A nanobody against a Pseudonocardia bannensis monooxygenase

The binder covered a patch of the target made of a short helix, the loop that followed it, and a few residues from a second helix and other loops. Exposed methionine, tryptophan and proline gave the patch a nonpolar character, with charged side chains around it. The target was a monooxygenase from Pseudonocardia bannensis, or possibly one domain of it, and the binder was a 114-residue nanobody.

Target sequence: MENAVGPVLMICGGRVDLVVSAIRDDNPEIALQVVEGDRQVRVLAPYFLRVTRMSLQWHLGPRFELDSLESMIVTSAGCMRRTSEEITWEAGSSSRAELTAPTSGNGLAP

Starting nanobody sequence: QVQLVESGGGLVQAEGSLRLSCLVSGDVVGILAAGWYRQAPGKQREFVARIDDDGSTEYADSVRGRFTISKDNSKKTLYLQMGSLQPEDTAVYYCRLSEYRAYWGQGTQVTVSS

Predicted structure:
């Protein structure tokens, strides 16, 4: 996946599945890669990913706020930006193409 | 291809009632999960109500007890019965369908005069 962007979400019971559903709603033309770990879920898309307050509230209820989603985000790939309506992740023009190894430190790739 | 067309908006006095309709057309098997949002001038688009495939419903706190969402799958139509309308309910009302992606109508204006 080129220029992978997206959040790592901490698992909070069933809420992470509903967050992923909201992300799918907002990115219908993108094949998302969802990687489940022991205590977290990584959502990846090439170049661009968005999730809207409206889709989060659709799945998680009308009282769900973007601040609540941000509190679930452990880290992100790409440039994360937030407005009152959405959170986006975008690949950087110069640096994001080189984000290849998840934990290596010396450039070891899988 | 899916299209949503809202109707039934208009001008109504406070404490009045309106019924909005949303006709769903295109390549859908039926109305599974569908709902309404609204956007007042200068405000964000906000959740109003949702009805799921099994008929269960969810409402925003501001409309609970005053609005009723329903659907008729044979007519591919979603409804919002709005009662006890107040000026704060003035907004453009949008229907939404979520089937593999979000679909939106173009909206219908509801104006509640005091």
């Amino acid at each position: 996946m080129e220029n992978a962007v997206g959040p790592v979400l901490m698992i909070c019971g069933g809420r992470v599945d509903l967050v992923v559903s909201a992300i799918r709603d907002d990115n219908p033309e993108i094949a998302l890669q969802v990687v489940e770990g022991d205590r977290q879920v990584r959502v990846l898309a090439p170049y661009f990913l968005r999730v809207t307050r409206m889709s989060l509230q659709w799945h998680l209820g009308p009282r769900f706020e973007l601040d609540s989603l941000e509190s679930m985000i452990v880290t992100s790939a790409g440039c994360m930006r937030r407005t009152s309506e959405e959170i986006t992740w975008e690949a950087g023009s110069s640096s994001r193409a080189e984000l290849t190894a998840p934990t290596s430190g010396n450039g070891l790739a899988p | 291809q899916v299209q949503l067309v809202e109707s039934g908006g208009g001008l109504v006095q406070a404490e009045g009632s309106l019924r909005l309709s949303c006709l769903v057309s295109g390549d859908v098997v039926g109305i599974l999960a569908a709902g309404w949002y609204r956007q007042a001038p200068g405000k964000q688009r906000e959740f109003v109500a949702r009805i799921d495939d099994d008929g269960s419903t969810e409402y925003a706190d501001s409309v609970r007890g005053r609005f009723t969402i329903s659907k008729d799958n044979s007519k591919k139509t979603l409804y919002l019965q709005m009662g006890s309308l107040q000026p704060e309910d003035t907004a453009v009302y949008y229907c939404r369908l979520s089937e593999y992606r979000a679909y939106w109508g173009q909206g219908t204006q509801v104006t509640v005069s005091s």

Residues were numbered sequentially along each chain, with no antibody numbering scheme. All structures and binding outcomes here were computer predictions, not measurements.

At the start, the binder's framework residues Tyr37, Arg45 and Trp104 lay against target Met54. Target Trp58 met binder Tyr37, Arg50 of CDR2, and Arg96 and Ser98 of CDR3, while target Pro62 met binder Phe47 and Glu58. Salt bridges joined binder Asp61, Arg96 and Arg101 to target Arg63, Asp25 and Glu29, respectively. Each design was built on and compared with the best so far, called the baseline.

The model suggested that p.Arg101Gly raised affinity for the target. In the binder's CDR3, Arg101 had rested against target Pro28 and formed the salt bridge with Glu29, whereas glycine only grazed target Asp25 and Pro28. Lost contacts could not explain a gain, but removing the side chain may have let the loop settle more comfortably. This design became the baseline.

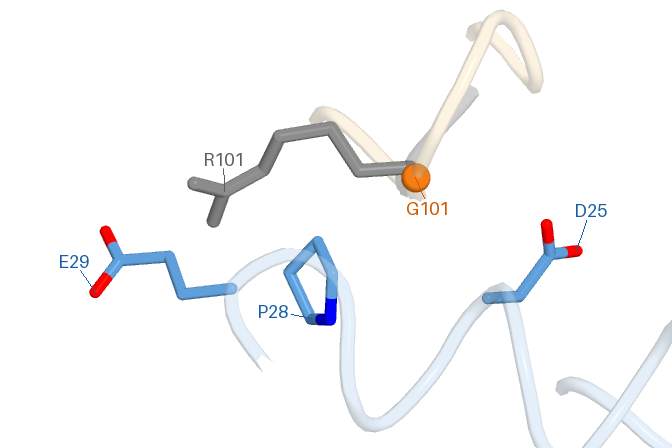
The p.Arg101Gly site with target Asp25, Pro28 and Glu29, showing the old side chain in gray, the new one in orange and target residues in blue. Throughout, dashed lines are the polar contacts of just the one model drawn; the text goes by what most predictions agree on, which may be fewer bonds.

Predicted binding strength for p.Gly101Asp seemed far lower than for the baseline. Where glycine had lightly brushed target Asp25 and Pro28, aspartate left the model unable to place the binder reliably. A carboxylate this near target Asp25 and Glu29 was probably repelled, on top of any cost of giving up glycine.

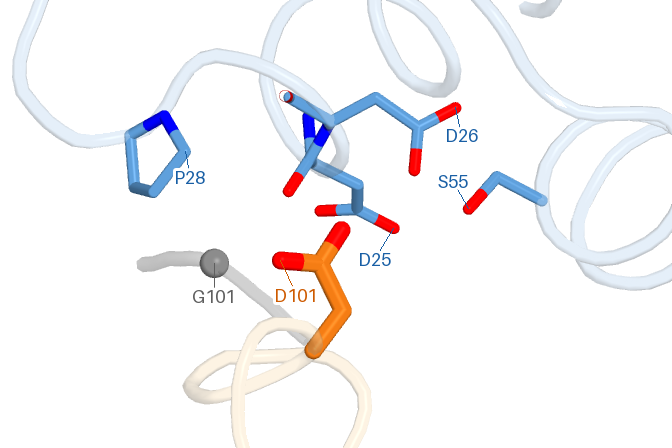
The p.Gly101Asp variant laid onto the baseline pose, with target Asp25, Asp26, Pro28 and Ser55.

Modelled binding after p.Gly101His was worse than that of the baseline. Histidine made fuller contact with target Pro28 than glycine had, but lost the slight touch on Asp25. As with the original arginine, leaning on the proline apparently did not repay the cost of a side chain here. Gly101 stayed.

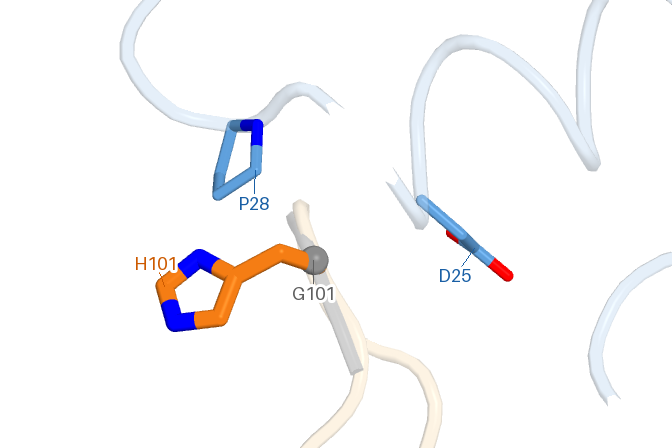
The p.Gly101His site with target Asp25 and Pro28.

Once p.Tyr100Arg was introduced, the nanobody was predicted to bind more tightly. Both tyrosine and arginine at this CDR3 position made only glancing contact with target Pro28, so the contacts did not explain the gain. Longer-range attraction to the acidic residues near that proline was one possibility. Arg100 joined Gly101 in the baseline.

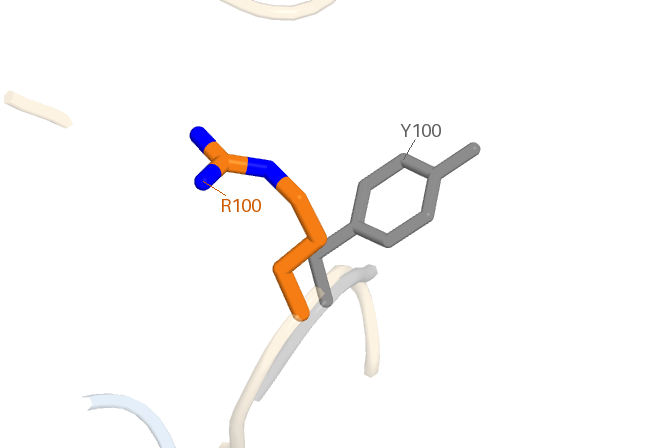
The p.Tyr100Arg site, with no target residue close enough to be drawn.

The p.Gly35Met design was expected to be much less able to bind the target. Gly35, in the binder's CDR1, had sat just within reach of target Trp58, and with methionine there no dependable complex emerged. The missing side chain of glycine probably left room for the tryptophan and the binder residues around it.

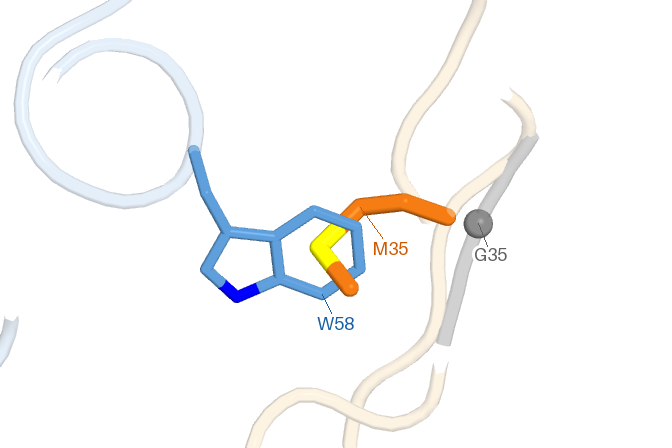
The p.Gly35Met variant laid onto the baseline pose, with target Trp58.

The model suggested that p.Ala102Arg lowered affinity sharply. In the baseline, the backbone of CDR3 residue Ala102 formed a hydrogen bond with the backbone of target Asp25. With arginine, the binder's placement became uncertain. A positive charge might seem suited to this acidic region, but a backbone bond requires close approach, which a long side chain may have obstructed.

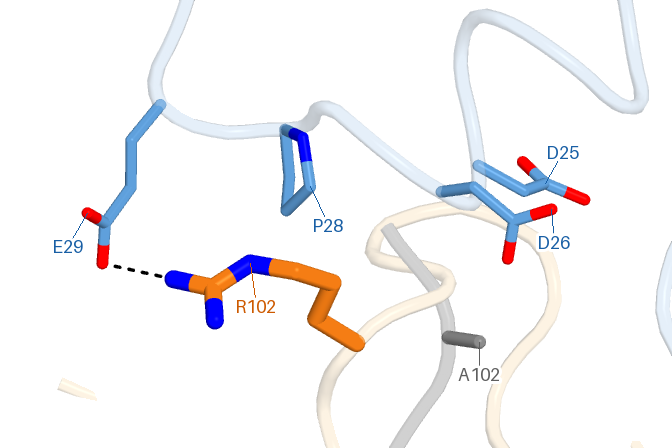
The p.Ala102Arg site with target Asp25, Asp26, Pro28 and Glu29.

Computed binding strength for p.Ser98Asp was far below the baseline. Ser98 in CDR3 had been hydrogen bonded to target Asp25 and Trp58 and had nestled against the tryptophan, while the variant yielded no trustworthy arrangement. A serine hydroxyl can donate a hydrogen bond to a carboxylate. Aspartate normally cannot, and it probably set like charges against each other.

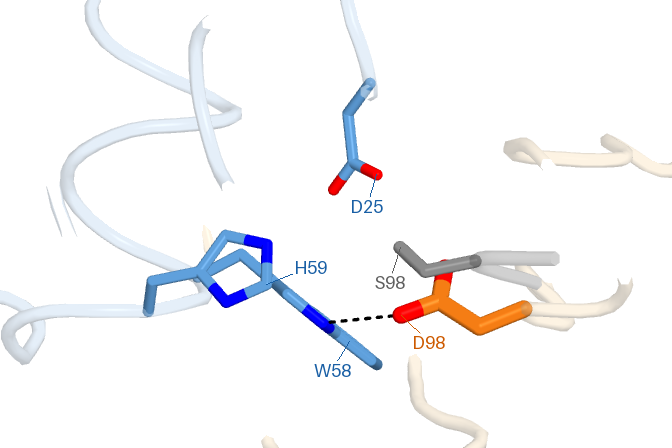
The p.Ser98Asp site with target Asp25, Trp58 and His59.

Binding after p.Glu58Asp was predicted to be worse than that of the baseline. The binder's Glu58, in CDR2, had lain against target Pro62, which aspartate scarcely reached. The charge was unchanged and the side chain was one methylene shorter, suggesting that the useful part of glutamate was its hydrocarbon stretch. The substitution was dropped.

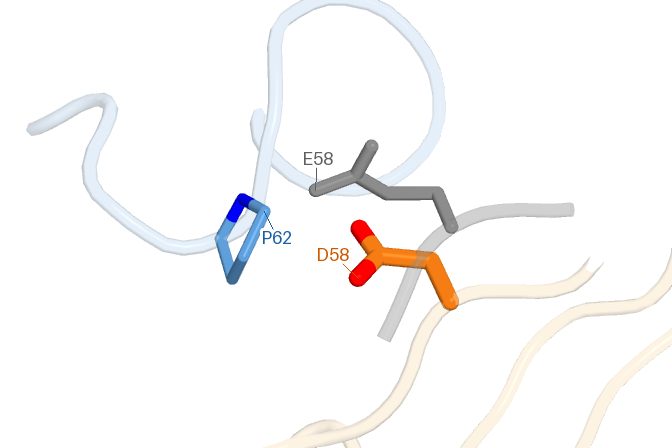
The p.Glu58Asp site with target Pro62.

With p.Ala102Lys in place, the nanobody became a much weaker binder in the model. Alanine had supported the backbone hydrogen bond to target Asp25, but lysine, like arginine, gave no reliable binding geometry. Both long, positive side chains probably fitted poorly where the two backbones met.

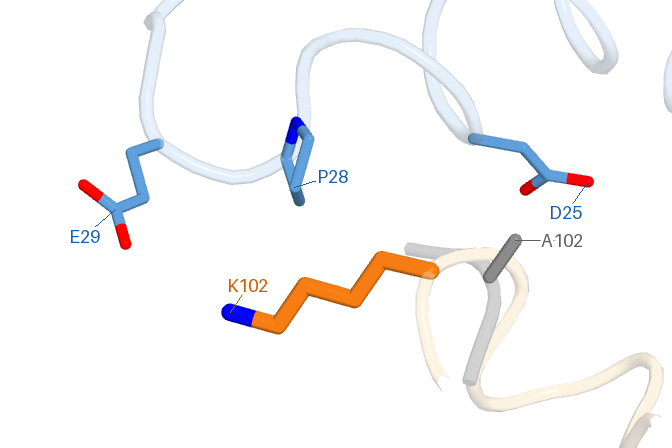
The p.Ala102Lys site with target Asp25, Pro28 and Glu29.

The p.Ala102Pro design was predicted to be far less able to bind. Proline still touched target Asp25, but the backbone hydrogen bond disappeared. Binder Arg96 also lost its hydrogen bond and close contact with target Ser55, and binder Ser98 lost its hydrogen bond to target Asp25. A new contact between binder Phe47 and target Trp58 did not compensate. Proline lacks an amide hydrogen and restricts the backbone, so it probably disturbed the fit of CDR3 by a different route from the long side chains. Ala102 stayed.

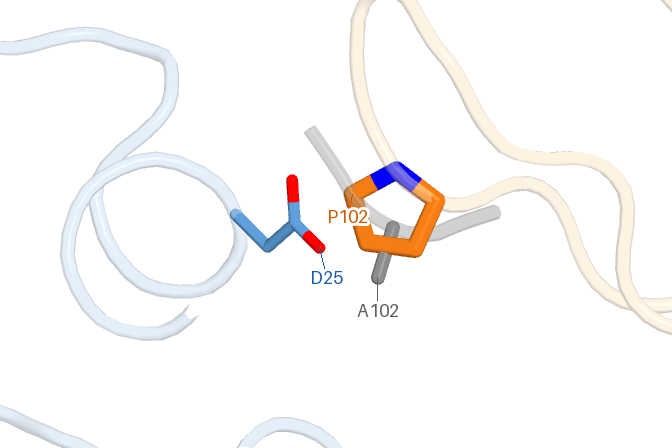
The p.Ala102Pro site with target Asp25.

The model suggested that p.Glu58Leu increased affinity. Leucine at this CDR2 position sat against target Pro62, just as glutamate had. The partner was the same, but a branched hydrocarbon probably suited the nonpolar proline ring better and spared the cost of partly shielding a charge from water. Leu58 joined Arg100 and Gly101 in the baseline.

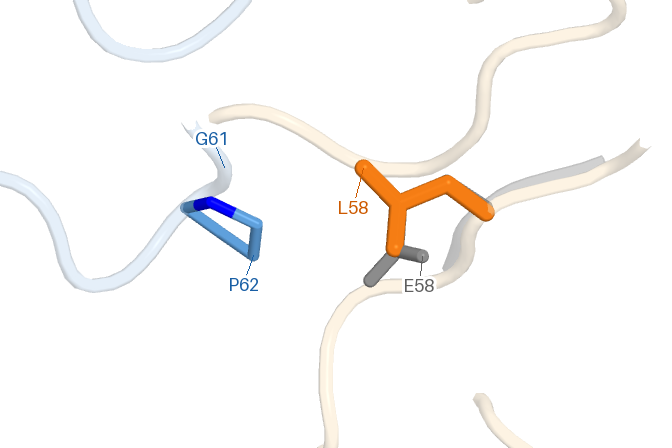
The p.Glu58Leu site with target Gly61 and Pro62.

Predicted binding strength for p.Gly101Lys seemed lower than for the baseline. Lysine lay against target Pro28 in place of glycine's faint contacts with Asp25 and Pro28, and it did not restore the original salt bridge to Glu29. Arginine, aspartate, histidine and lysine had all fared worse than glycine, pointing to a need for small size or backbone freedom.

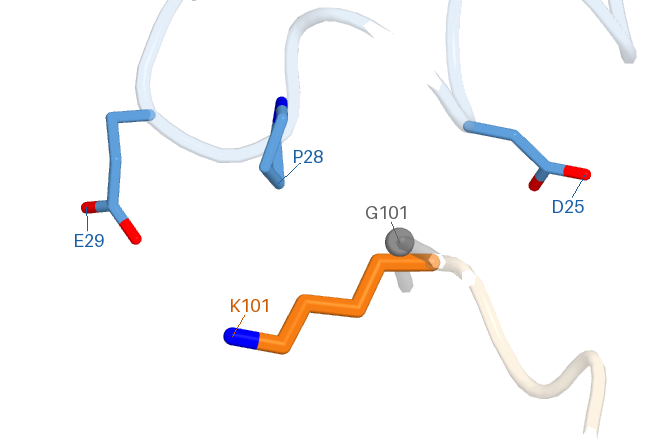
The p.Gly101Lys site with target Asp25, Pro28 and Glu29.

Modelled binding after p.Leu58Asn fell below that of the baseline. Leucine's close contact with target Pro62 dwindled to a graze. Asparagine is neutral, so lack of charge alone was apparently not enough. Together with the aspartate result, this suggested that short polar side chains offered the proline too little nonpolar surface. Leu58 stayed.

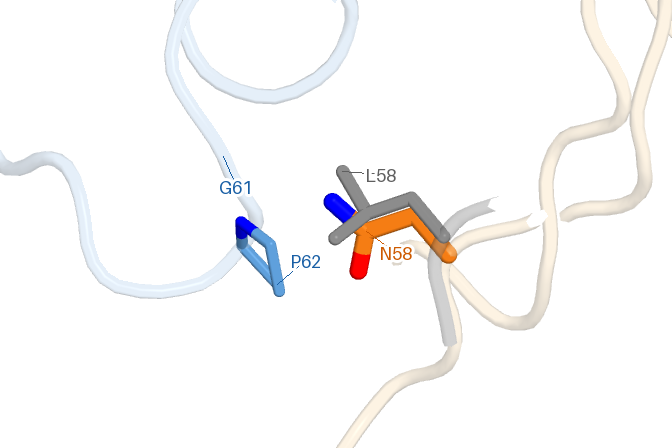
The p.Leu58Asn site with target Gly61 and Pro62.

Once p.Gly35Tyr was introduced, the nanobody was expected to bind far more weakly. Glycine had only skimmed target Trp58, and with tyrosine the model found no convincing placement. Aromatic rings often stack well, but only where they have room. Both tyrosine and methionine probably crowded the space beside the tryptophan.

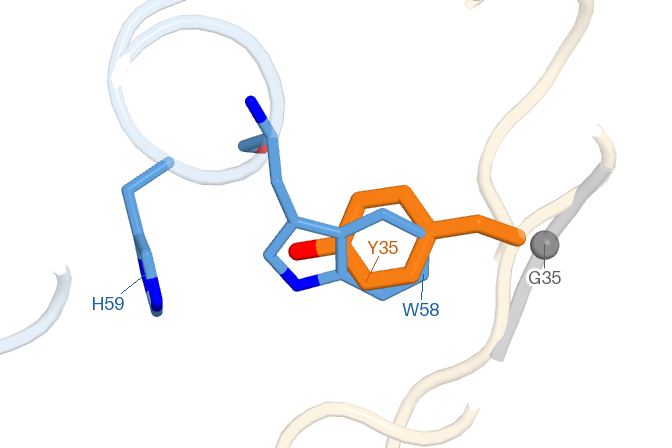
The p.Gly35Tyr variant laid onto the baseline pose, with target Trp58 and His59.

The p.Arg96Asn design was predicted to be much less able to bind the target. Arg96 in CDR3 had formed a salt bridge with target Asp25, a hydrogen bond with Ser55, and close contacts with Ser55 and Trp58. With asparagine, the complex could not be modelled with confidence. The short, neutral side chain probably lacked both the reach and the charge to link these target residues.

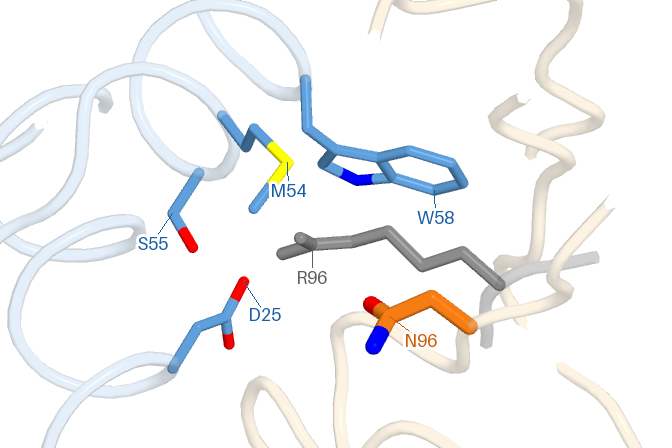
The p.Arg96Asn site with target Asp25, Met54, Ser55 and Trp58.

The model suggested that p.Arg50Tyr greatly reduced affinity. Arg50 in CDR2 had lain against target Trp58 and formed a hydrogen bond to its backbone, whereas the tyrosine variant had no well-defined placement. A rigid ring probably could not reproduce both roles of the flexible arginine. The baseline was unchanged.

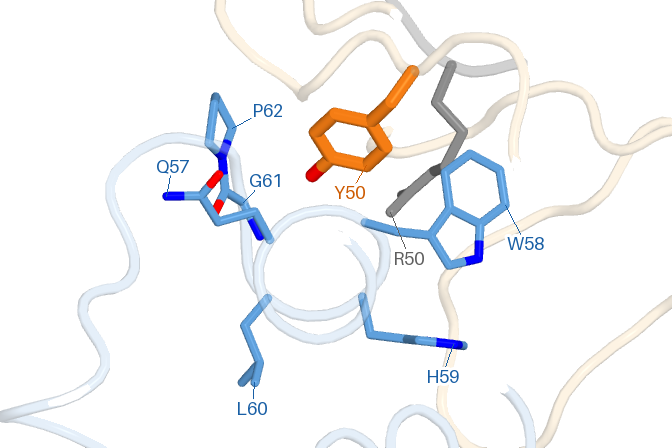
The p.Arg50Tyr site with target Gln57, Trp58, His59, Leu60, Gly61 and Pro62.

The best design overall was p.Glu58Leu/p.Tyr100Arg/p.Arg101Gly. It was predicted to bind far better than the starting nanobody, although confidence in its modelled interface was only moderate.

Final nanobody sequence: QVQLVESGGGLVQAEGSLRLSCLVSGDVVGILAAGWYRQAPGKQREFVARIDDDGSTLYADSVRGRFTISKDNSKKTLYLQMGSLQPEDTAVYYCRLSERGAYWGQGTQVTVSS

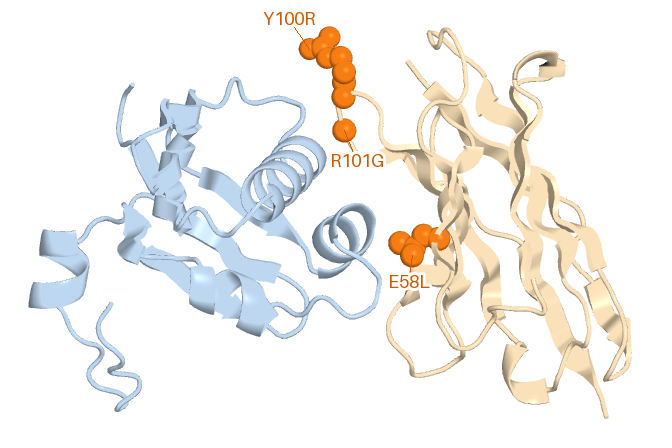
The whole final complex, with the target in pale blue, the binder in pale orange and the side chains that differ from the start as orange spheres.

The predictions favored a binder that held target Trp58 and Asp25 closely. On the binder, this meant a long, positive arginine at 96, a small hydroxyl-bearing serine at 98, an arginine at 50 reaching the tryptophan's backbone, and an alanine at 102 permitting the backbone bond to Asp25. Binder Tyr37, Arg45 and Trp104 covered target Met54, Phe47 met target Pro62, Gln44 bonded to target Ser84 and Glu85, and Asp61 paired with target Arg63. These framework contacts persisted, but their importance was not tested by substitution.

Elsewhere on the binder, the predictions favored nonpolar leucine at 58 against target Pro62, glycine at 35 and 101, and arginine over tyrosine at 100. They disfavored bulk at 35, aspartate at 98 or 101, long positive side chains or proline at 102, short polar residues at 58, and the tested replacements of Arg50 and Arg96. Around target Asp25 and Pro28, leaving CDR3 room to fit appeared to matter more than adding side-chain contacts.